# Substitutions in a minibinder against phage D29 deoxycytidylate deaminase

The target is deoxycytidylate deaminase from Mycobacterium phage D29.

Target sequence: MSRPDWDEYFLGIATAAAQRSDCERSKVGAVVVKDRRVRGTGYNGAPAGAAGCSTCPRRLSGAVPGVSDYSSGATRCVAVHAEANALLYCDREDLIGATLYVTREPCYACSNLIAASGIERVVYPKES

Starting binder: NFPPEFLRALERLKRIARELKEKGELSRDEIIERVMSIYIRENHIRIIKEFLYLRRELIRELQ

Predicted starting complex, target first:
Amino acid sequence: MSRPDWDEYFLGIATAAAQRSDCERSKVGAVVVKDRRVRGTGYNGAPAGAAGCSTCPRRLSGAVPGVSDYSSGATRCVAVHAEANALLYCDREDLIGATLYVTREPCYACSNLIAASGIERVVYPKES
Amino acid sequence: NFPPEFLRALERLKRIARELKEKGELSRDEIIERVMSIYIRENHIRIIKEFLYLRRELIRELQ
Repeated sequence: MSRPDWDEYFLGIATAAAQRSDCERSKVGAVVVKDRRVRGTGYNGAPAGAAGCSTCPRRLSGAVPGVSDYSSGATRCVAVHAEANALLYCDREDLIGATLYVTREPCYACSNLIAASGIERVVYPKES
Repeated sequence: NFPPEFLRALERLKRIARELKEKGELSRDEIIERVMSIYIRENHIRIIKEFLYLRRELIRELQ
């Protein structure tokens, strides 16, 4: 059995990180790699809103817990993407010039976040 | 500065953006997001400098 190339290897690590996700619809993992070493990991899951995230729809909309509609408009979608989590918990020096591996195609919003982070290169699997 | 395959993709994506603008059904931001999403889907290994350059060029093309 031949060894996987480095991109296959780190995508495999990102797949392992995805196993931590408690999302029933889609388990996504991400890893930040620099100099062939994992610098950070992330998976989609629990909202960052516990820390008062500045983009939290509940805070921005003035939503009332247990009253406001969480399924529509600005009060929906509290899950944090794997890409964002991986970037958030990396030191800036580990982000600059790094490669981000993600187990699923990042959306345009996350792609803009990645582009602003100092990441140089992004790798994800082909969609069939 | 950029590889030829990227430059060819850039010209194709700019053409798609112009065609979408001519239809008049989408806002500028909607066109940019749609064209950038094509690029994201087609480029499973993305160099961020290329991503940023493409977005800048689309903004210029649609202004």

All structures and effects on binding here come from a prediction model, so they are plausible estimates rather than measurements.

## I47N and I48Y

What happens when the binder's strand residue Ile47 becomes asparagine and Ile48, in its third helix, becomes tyrosine?

The calculation strongly disfavors the pair. Ile47 originally rests against target Arg121, while Ile48 nestles among target Ala115, Ile119, Glu120 and Val122. The variant cannot be placed reliably on the target. Tyrosine may be too bulky here, but either substitution could be responsible.

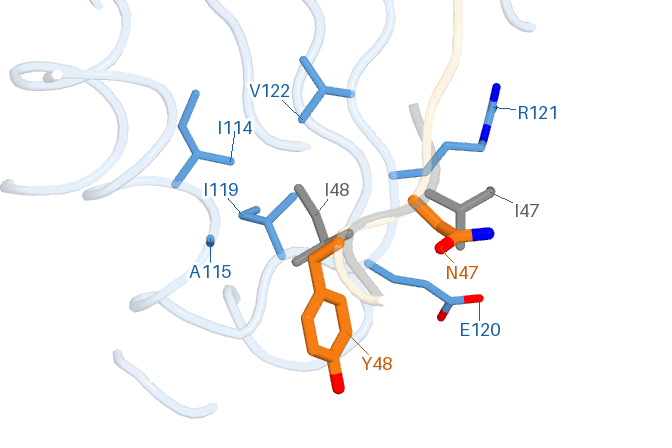
I48Y and I47N near target Ala115, Arg121 and Val122, with old side chains gray, new ones orange and target residues blue. The close-ups each come from a single predicted structure, whose polar contacts are dashed; a bond that most other predictions lack is treated as absent in the text.

## R46F

How does phenylalanine fare in place of Arg46 on the binder's strand?

It is predicted to be very helpful, and this design becomes the current lead. Arginine hydrogen-bonds to target Ser111 and Tyr124. Phenylalanine gives up those bonds, keeps the backbone hydrogen bond to target Val122, and lies against both Val122 and Tyr124. Binder Ile40 also gains contact with target Pro106. This largely nonpolar patch probably suits a hydrophobic ring better than a charge that is costly to bury.

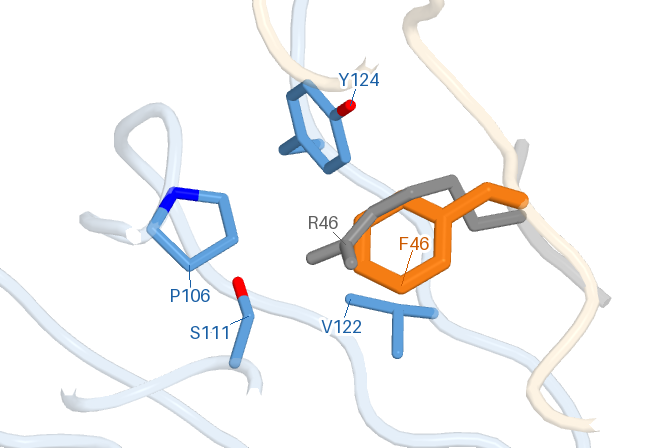
R46F among target Pro106, Ser111, Val122 and Tyr124.

## H44Q and F51S

What follows from glutamine at binder loop position 44 and serine at 51 in the third helix?

Together they are predicted to be very harmful. In the current lead, His44 pairs its backbone with target Tyr124, and Phe51 covers Tyr108, Ser111 and Ala115 on the target's helix. No dependable complex emerges for the variant. Losing the large ring is a plausible cause, though this step does not isolate it.

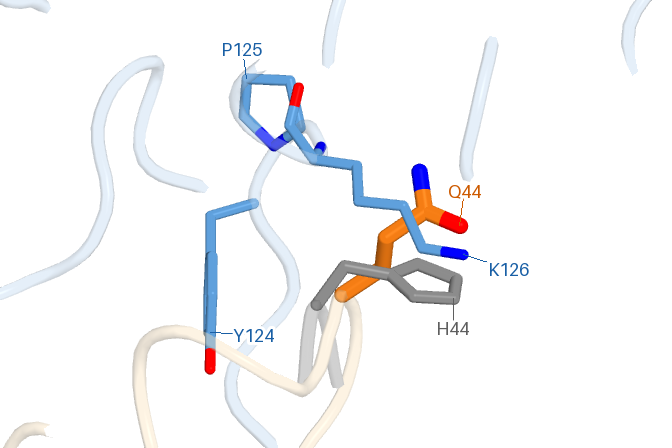
H44Q beside target Tyr124, Pro125 and Lys126.

## E33Y, I48L, F51N and R55S

How does the binder respond to E33Y in its second helix plus I48L, F51N and R55S in its third?

This set is heavily disfavored by the calculation. Binder Glu33, Phe51 and Arg55 all touch target Tyr108 beforehand, and Arg55 hydrogen-bonds to target Asn112. Afterward the binding arrangement is uncertain. Shorter polar side chains at 51 and 55 may uncover the target's helix, although the other substitutions could contribute.

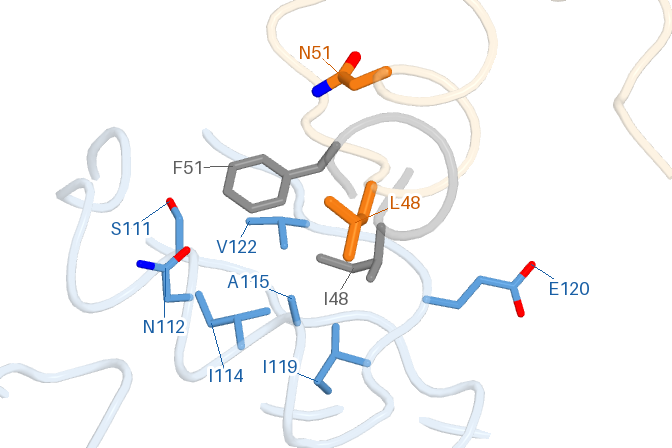
I48L and F51N with target Ser111, Asn112, Ala115 and Val122.

## R41K and L52K

What do lysines do at binder positions 41, in the second helix, and 52, in the third?

The calculation slightly favors them, and both enter the current lead. Lys41 stays against target Glu105 without arginine's salt bridge. Lys52 preserves leucine's contact with target Ala115 and adds a hydrogen bond to its backbone. That bond may explain the small gain, but the two effects cannot be separated.

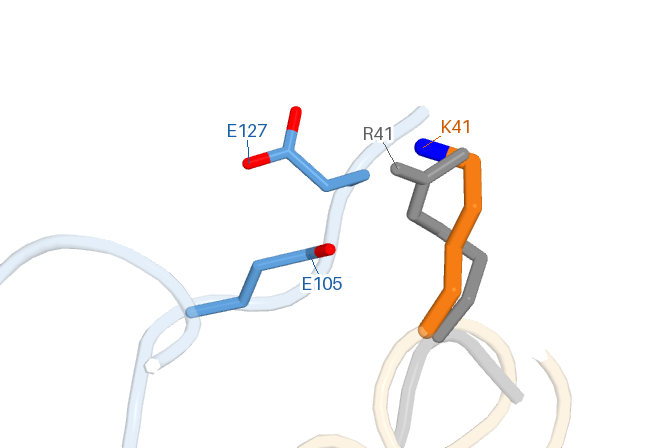
R41K near target Glu105 and Glu127.

## K41R, I45T, F46I and Y53E

What if binder Arg41 returns, the strand takes I45T and F46I, and the third helix takes Y53E?

The combination is predicted to be harmless but no improvement, so the current lead stays. Arg41 forms salt bridges with target Glu105 and Glu127, while Thr45 loses target Val123. Ile46 keeps its backbone bond and contact with target Tyr124, but no longer packs against target Pro106 or Val122. Position 53 makes no lasting contact either way. Gains and losses may cancel, and position 46 apparently need not be aromatic.

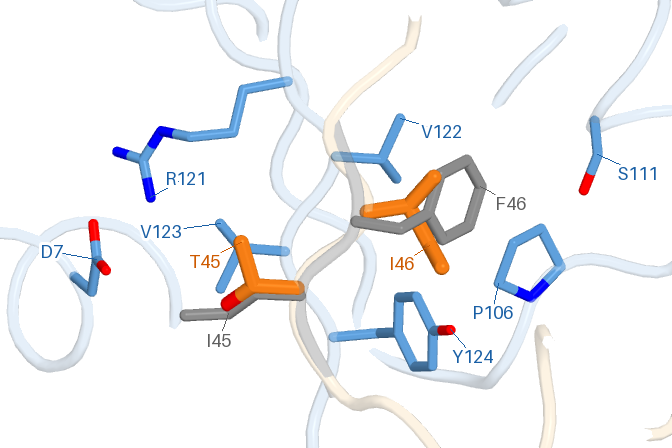
F46I and I45T facing target Pro106 and Arg121 through Tyr124.

## H44W and F46E

How do tryptophan at binder loop position 44 and glutamate at strand position 46 compare with the current lead?

They are strongly disfavored by the calculation. Both backbone bonds survive, Trp44 adds contact with target Val123, and Glu46 hydrogen-bonds to target Ser111. However, position 46 loses its packing against target Pro106 and Tyr124. As with arginine, a hydrogen bond seems poor compensation for a charge in this patch, though tryptophan may share the blame.

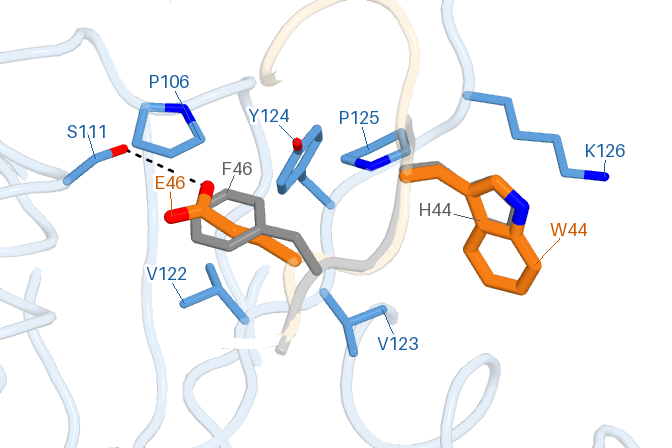
F46E and H44W with target Pro106, Ser111, Val123 and Tyr124.

## I40V, H44Y, F46I and F51Q

What comes of combining I40V in the binder's second helix with H44Y, F46I and F51Q?

This step is predicted to do considerable harm. Binder Ile40 and Phe46 had both met target Pro106 and Tyr124, and the variant has no trustworthy placement. Trimming both while replacing the Phe51 ring with a polar amide may remove too much hydrophobic surface. Ile46 is tolerated in an earlier combination, so it is unlikely to be the sole cause.

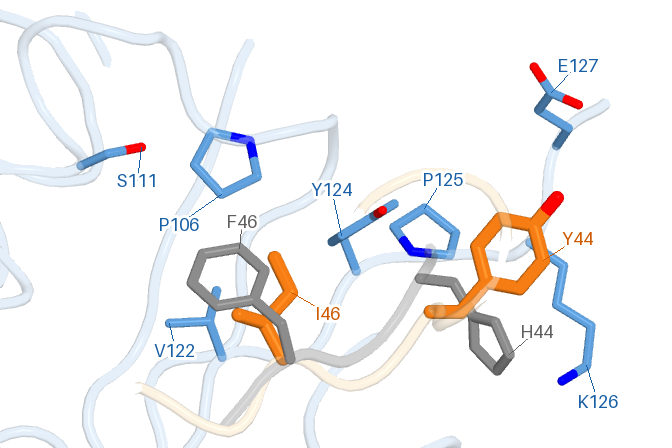
H44Y and F46I near target Pro106, Val122, Tyr124 and Lys126.

## M36V, K41R, I48L and K52L

What is the effect of M36V and K41R in the binder's second helix, with I48L and K52L in its third?

The calculation disfavors them by a wide margin. Val36 still reaches target Tyr108, and Arg41 makes a salt bridge with target Glu105. Leu48, however, loses target Ile114 and Val122, while Leu52 only grazes target Ala115 and lacks lysine's hydrogen bond. Since Arg41 and Leu52 together were only slightly behind the lysines, suspicion falls on Val36 or Leu48. The lost contacts suggest that isoleucine's shape matters at 48.

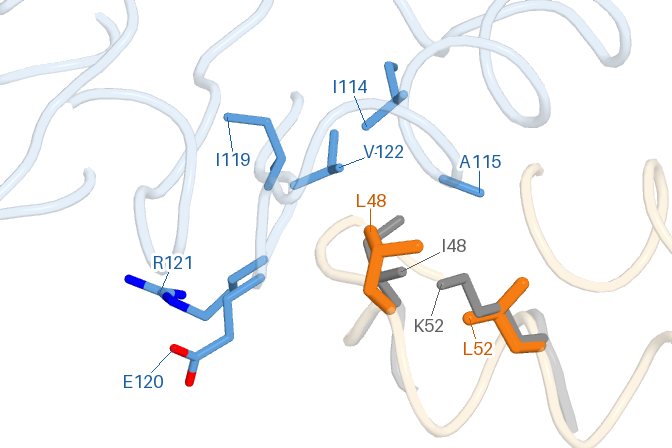
I48L and K52L beside target Ile114, Ala115, Ile119 and Val122.

## H44Y and K52W

How does the design fare with tyrosine at binder position 44 and tryptophan at 52?

The two are predicted to be markedly harmful. Tyr44 retains histidine's contacts with target Tyr124 and Lys126. Trp52 touches target Ala115 without the hydrogen bond, and binder Ile48 loses target Ile114 and Ile119. The bulky indole may unseat its helical neighbor, although a cost from tyrosine cannot be excluded.

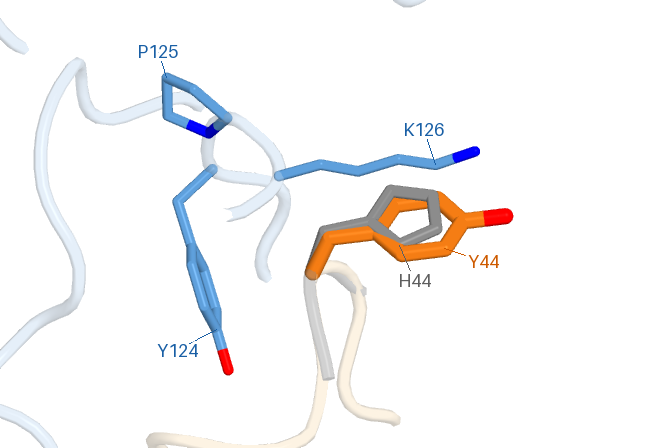
H44Y alongside target Tyr124, Pro125 and Lys126.

## F51Y

What does adding a hydroxyl to binder Phe51 change?

Tyrosine is predicted to be harmless, with no clear benefit, and the current lead keeps phenylalanine. The ring still covers target Tyr108, Ser111 and Ala115, and a hydrogen bond to target Asn112 appears. That bond may merely repay the cost of taking the hydroxyl out of water.

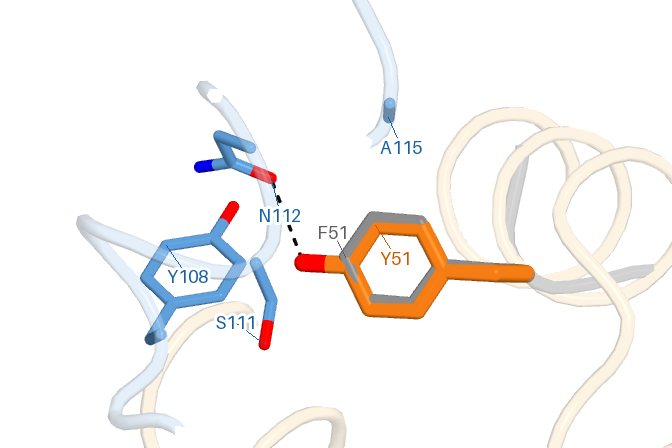
F51Y against target Tyr108, Ser111, Asn112 and Ala115.

## K21R, I45T, I47P and F51Y

What if F51Y comes with K21R in the binder's first helix and I45T and I47P in its strand?

This group is slightly favored by the calculation, and all four are carried forward. Tyr51 again bonds to target Asn112, Thr45 keeps contact with target Arg121 and Val123, and Pro47 only brushes target Glu120 and Arg121. Position 21 has no steady partner on the target. Contacts with target Tyr124 shift: binder Lys41 and His44 gain some, while Ile40, Asn43 and Phe46 lose some. Proline might stiffen the backbone, but the contacts do not clearly explain the gain.

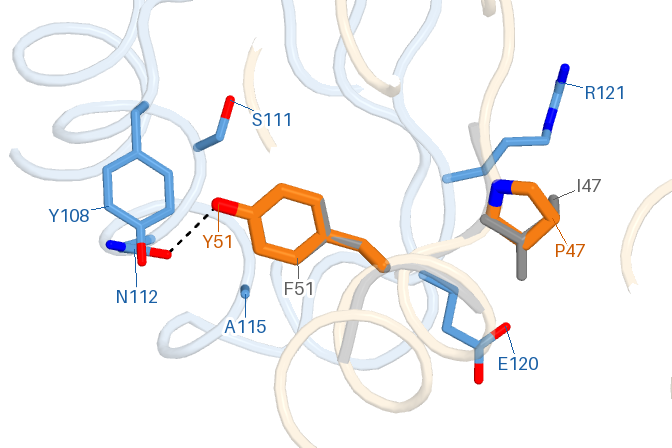
F51Y and I47P with target Tyr108, Asn112, Glu120 and Arg121.

## Y39F and Y51F

What happens when binder Tyr39, in the second helix, and Tyr51 both become phenylalanine?

The calculation is indifferent, leaving the current lead in place. Neither residue at 39 engages the target consistently. Phe51 covers the same helical surface, touching target Asn112 instead of hydrogen-bonding to it. Again the ring seems to matter more than the hydroxyl.

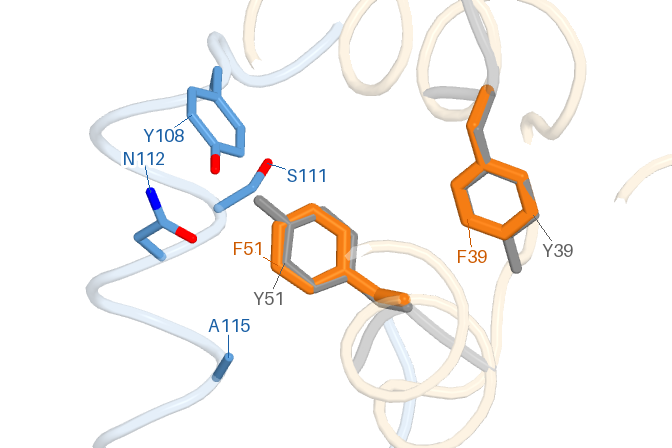
Y51F and Y39F, shown with target Tyr108, Ser111, Asn112 and Ala115.

## I40W, K41I, F46Y and R55H

How do I40W and K41I in the binder's second helix perform alongside F46Y and R55H?

They are predicted to be highly harmful. In the current lead, Ile40 and Phe46 share target Pro106, Lys41 now forms a salt bridge with target Glu105, and Arg55 bonds to target Asn112. The variant finds no convincing fit. Crowding near Pro106 and loss of the charge pair are both possible reasons.

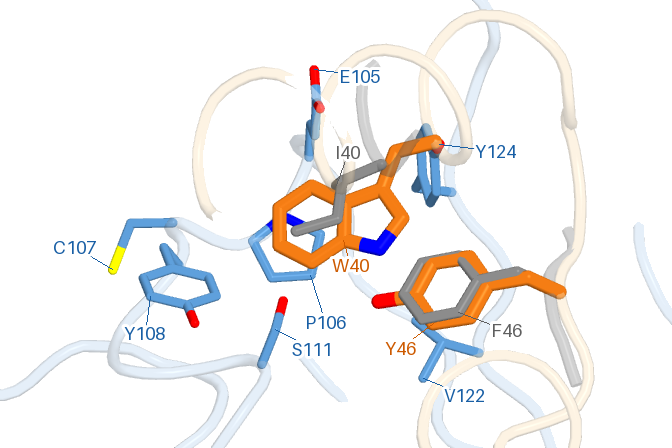
I40W and F46Y around target Glu105, Pro106, Val122 and Tyr124.

## E33L and K41E

What results from leucine at 33 and glutamate at 41, both in the binder's second helix?

The pair is sharply disfavored by the calculation. Leu33 maintains contact with target Tyr108. Glu41 replaces the salt bridge with a negative charge close to target Glu105, and binder Ile40 loses touch with that residue. Repulsion is the likeliest explanation, though K41E is not tested alone.

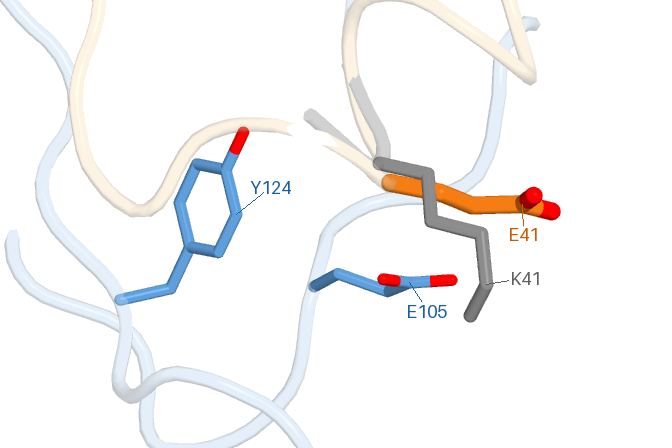
K41E near target Glu105 and Tyr124.

## What this target wants from a binder

The best design overall carries K21R, R41K, I45T, R46F, I47P, F51Y and L52K, and the calculation strongly favors it over the start.

Its sequence: NFPPEFLRALERLKRIARELREKGELSRDEIIERVMSIYIKENHTFPIKEYKYLRRELIRELQ

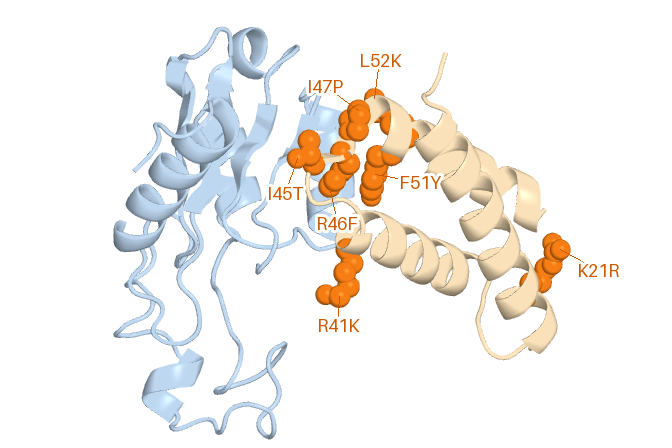
The final complex, with the target pale blue, the binder pale orange and side chains that differ from the start as orange spheres.

The predictions favor a binder whose backbone at 44, 46 and 48 hydrogen-bonds to target Tyr124, Val122 and Glu120, with nonpolar side chains packed alongside. The clearest preference is a hydrophobic residue at 46, where phenylalanine alone gives the only large gain.

The remaining preferences rest mostly on combined substitutions. They point to isoleucine at binder position 48, either phenylalanine or tyrosine at 51 against the target's helix, a positive residue at 41 facing target Glu105, and perhaps lysine at 52 to reach the backbone of target Ala115. Binder Glu33, Met36, Ile40, His44 and Arg55 are reasonable to keep, since every set that replaces one fares much worse, while 45 and 47 accept threonine and proline.

The predictions argue against charge at binder position 46, smaller polar residues at 51 and an acid at 41. More tentatively, they discourage leucine or tyrosine at 48 and large aromatic rings at 40, 44 or 52.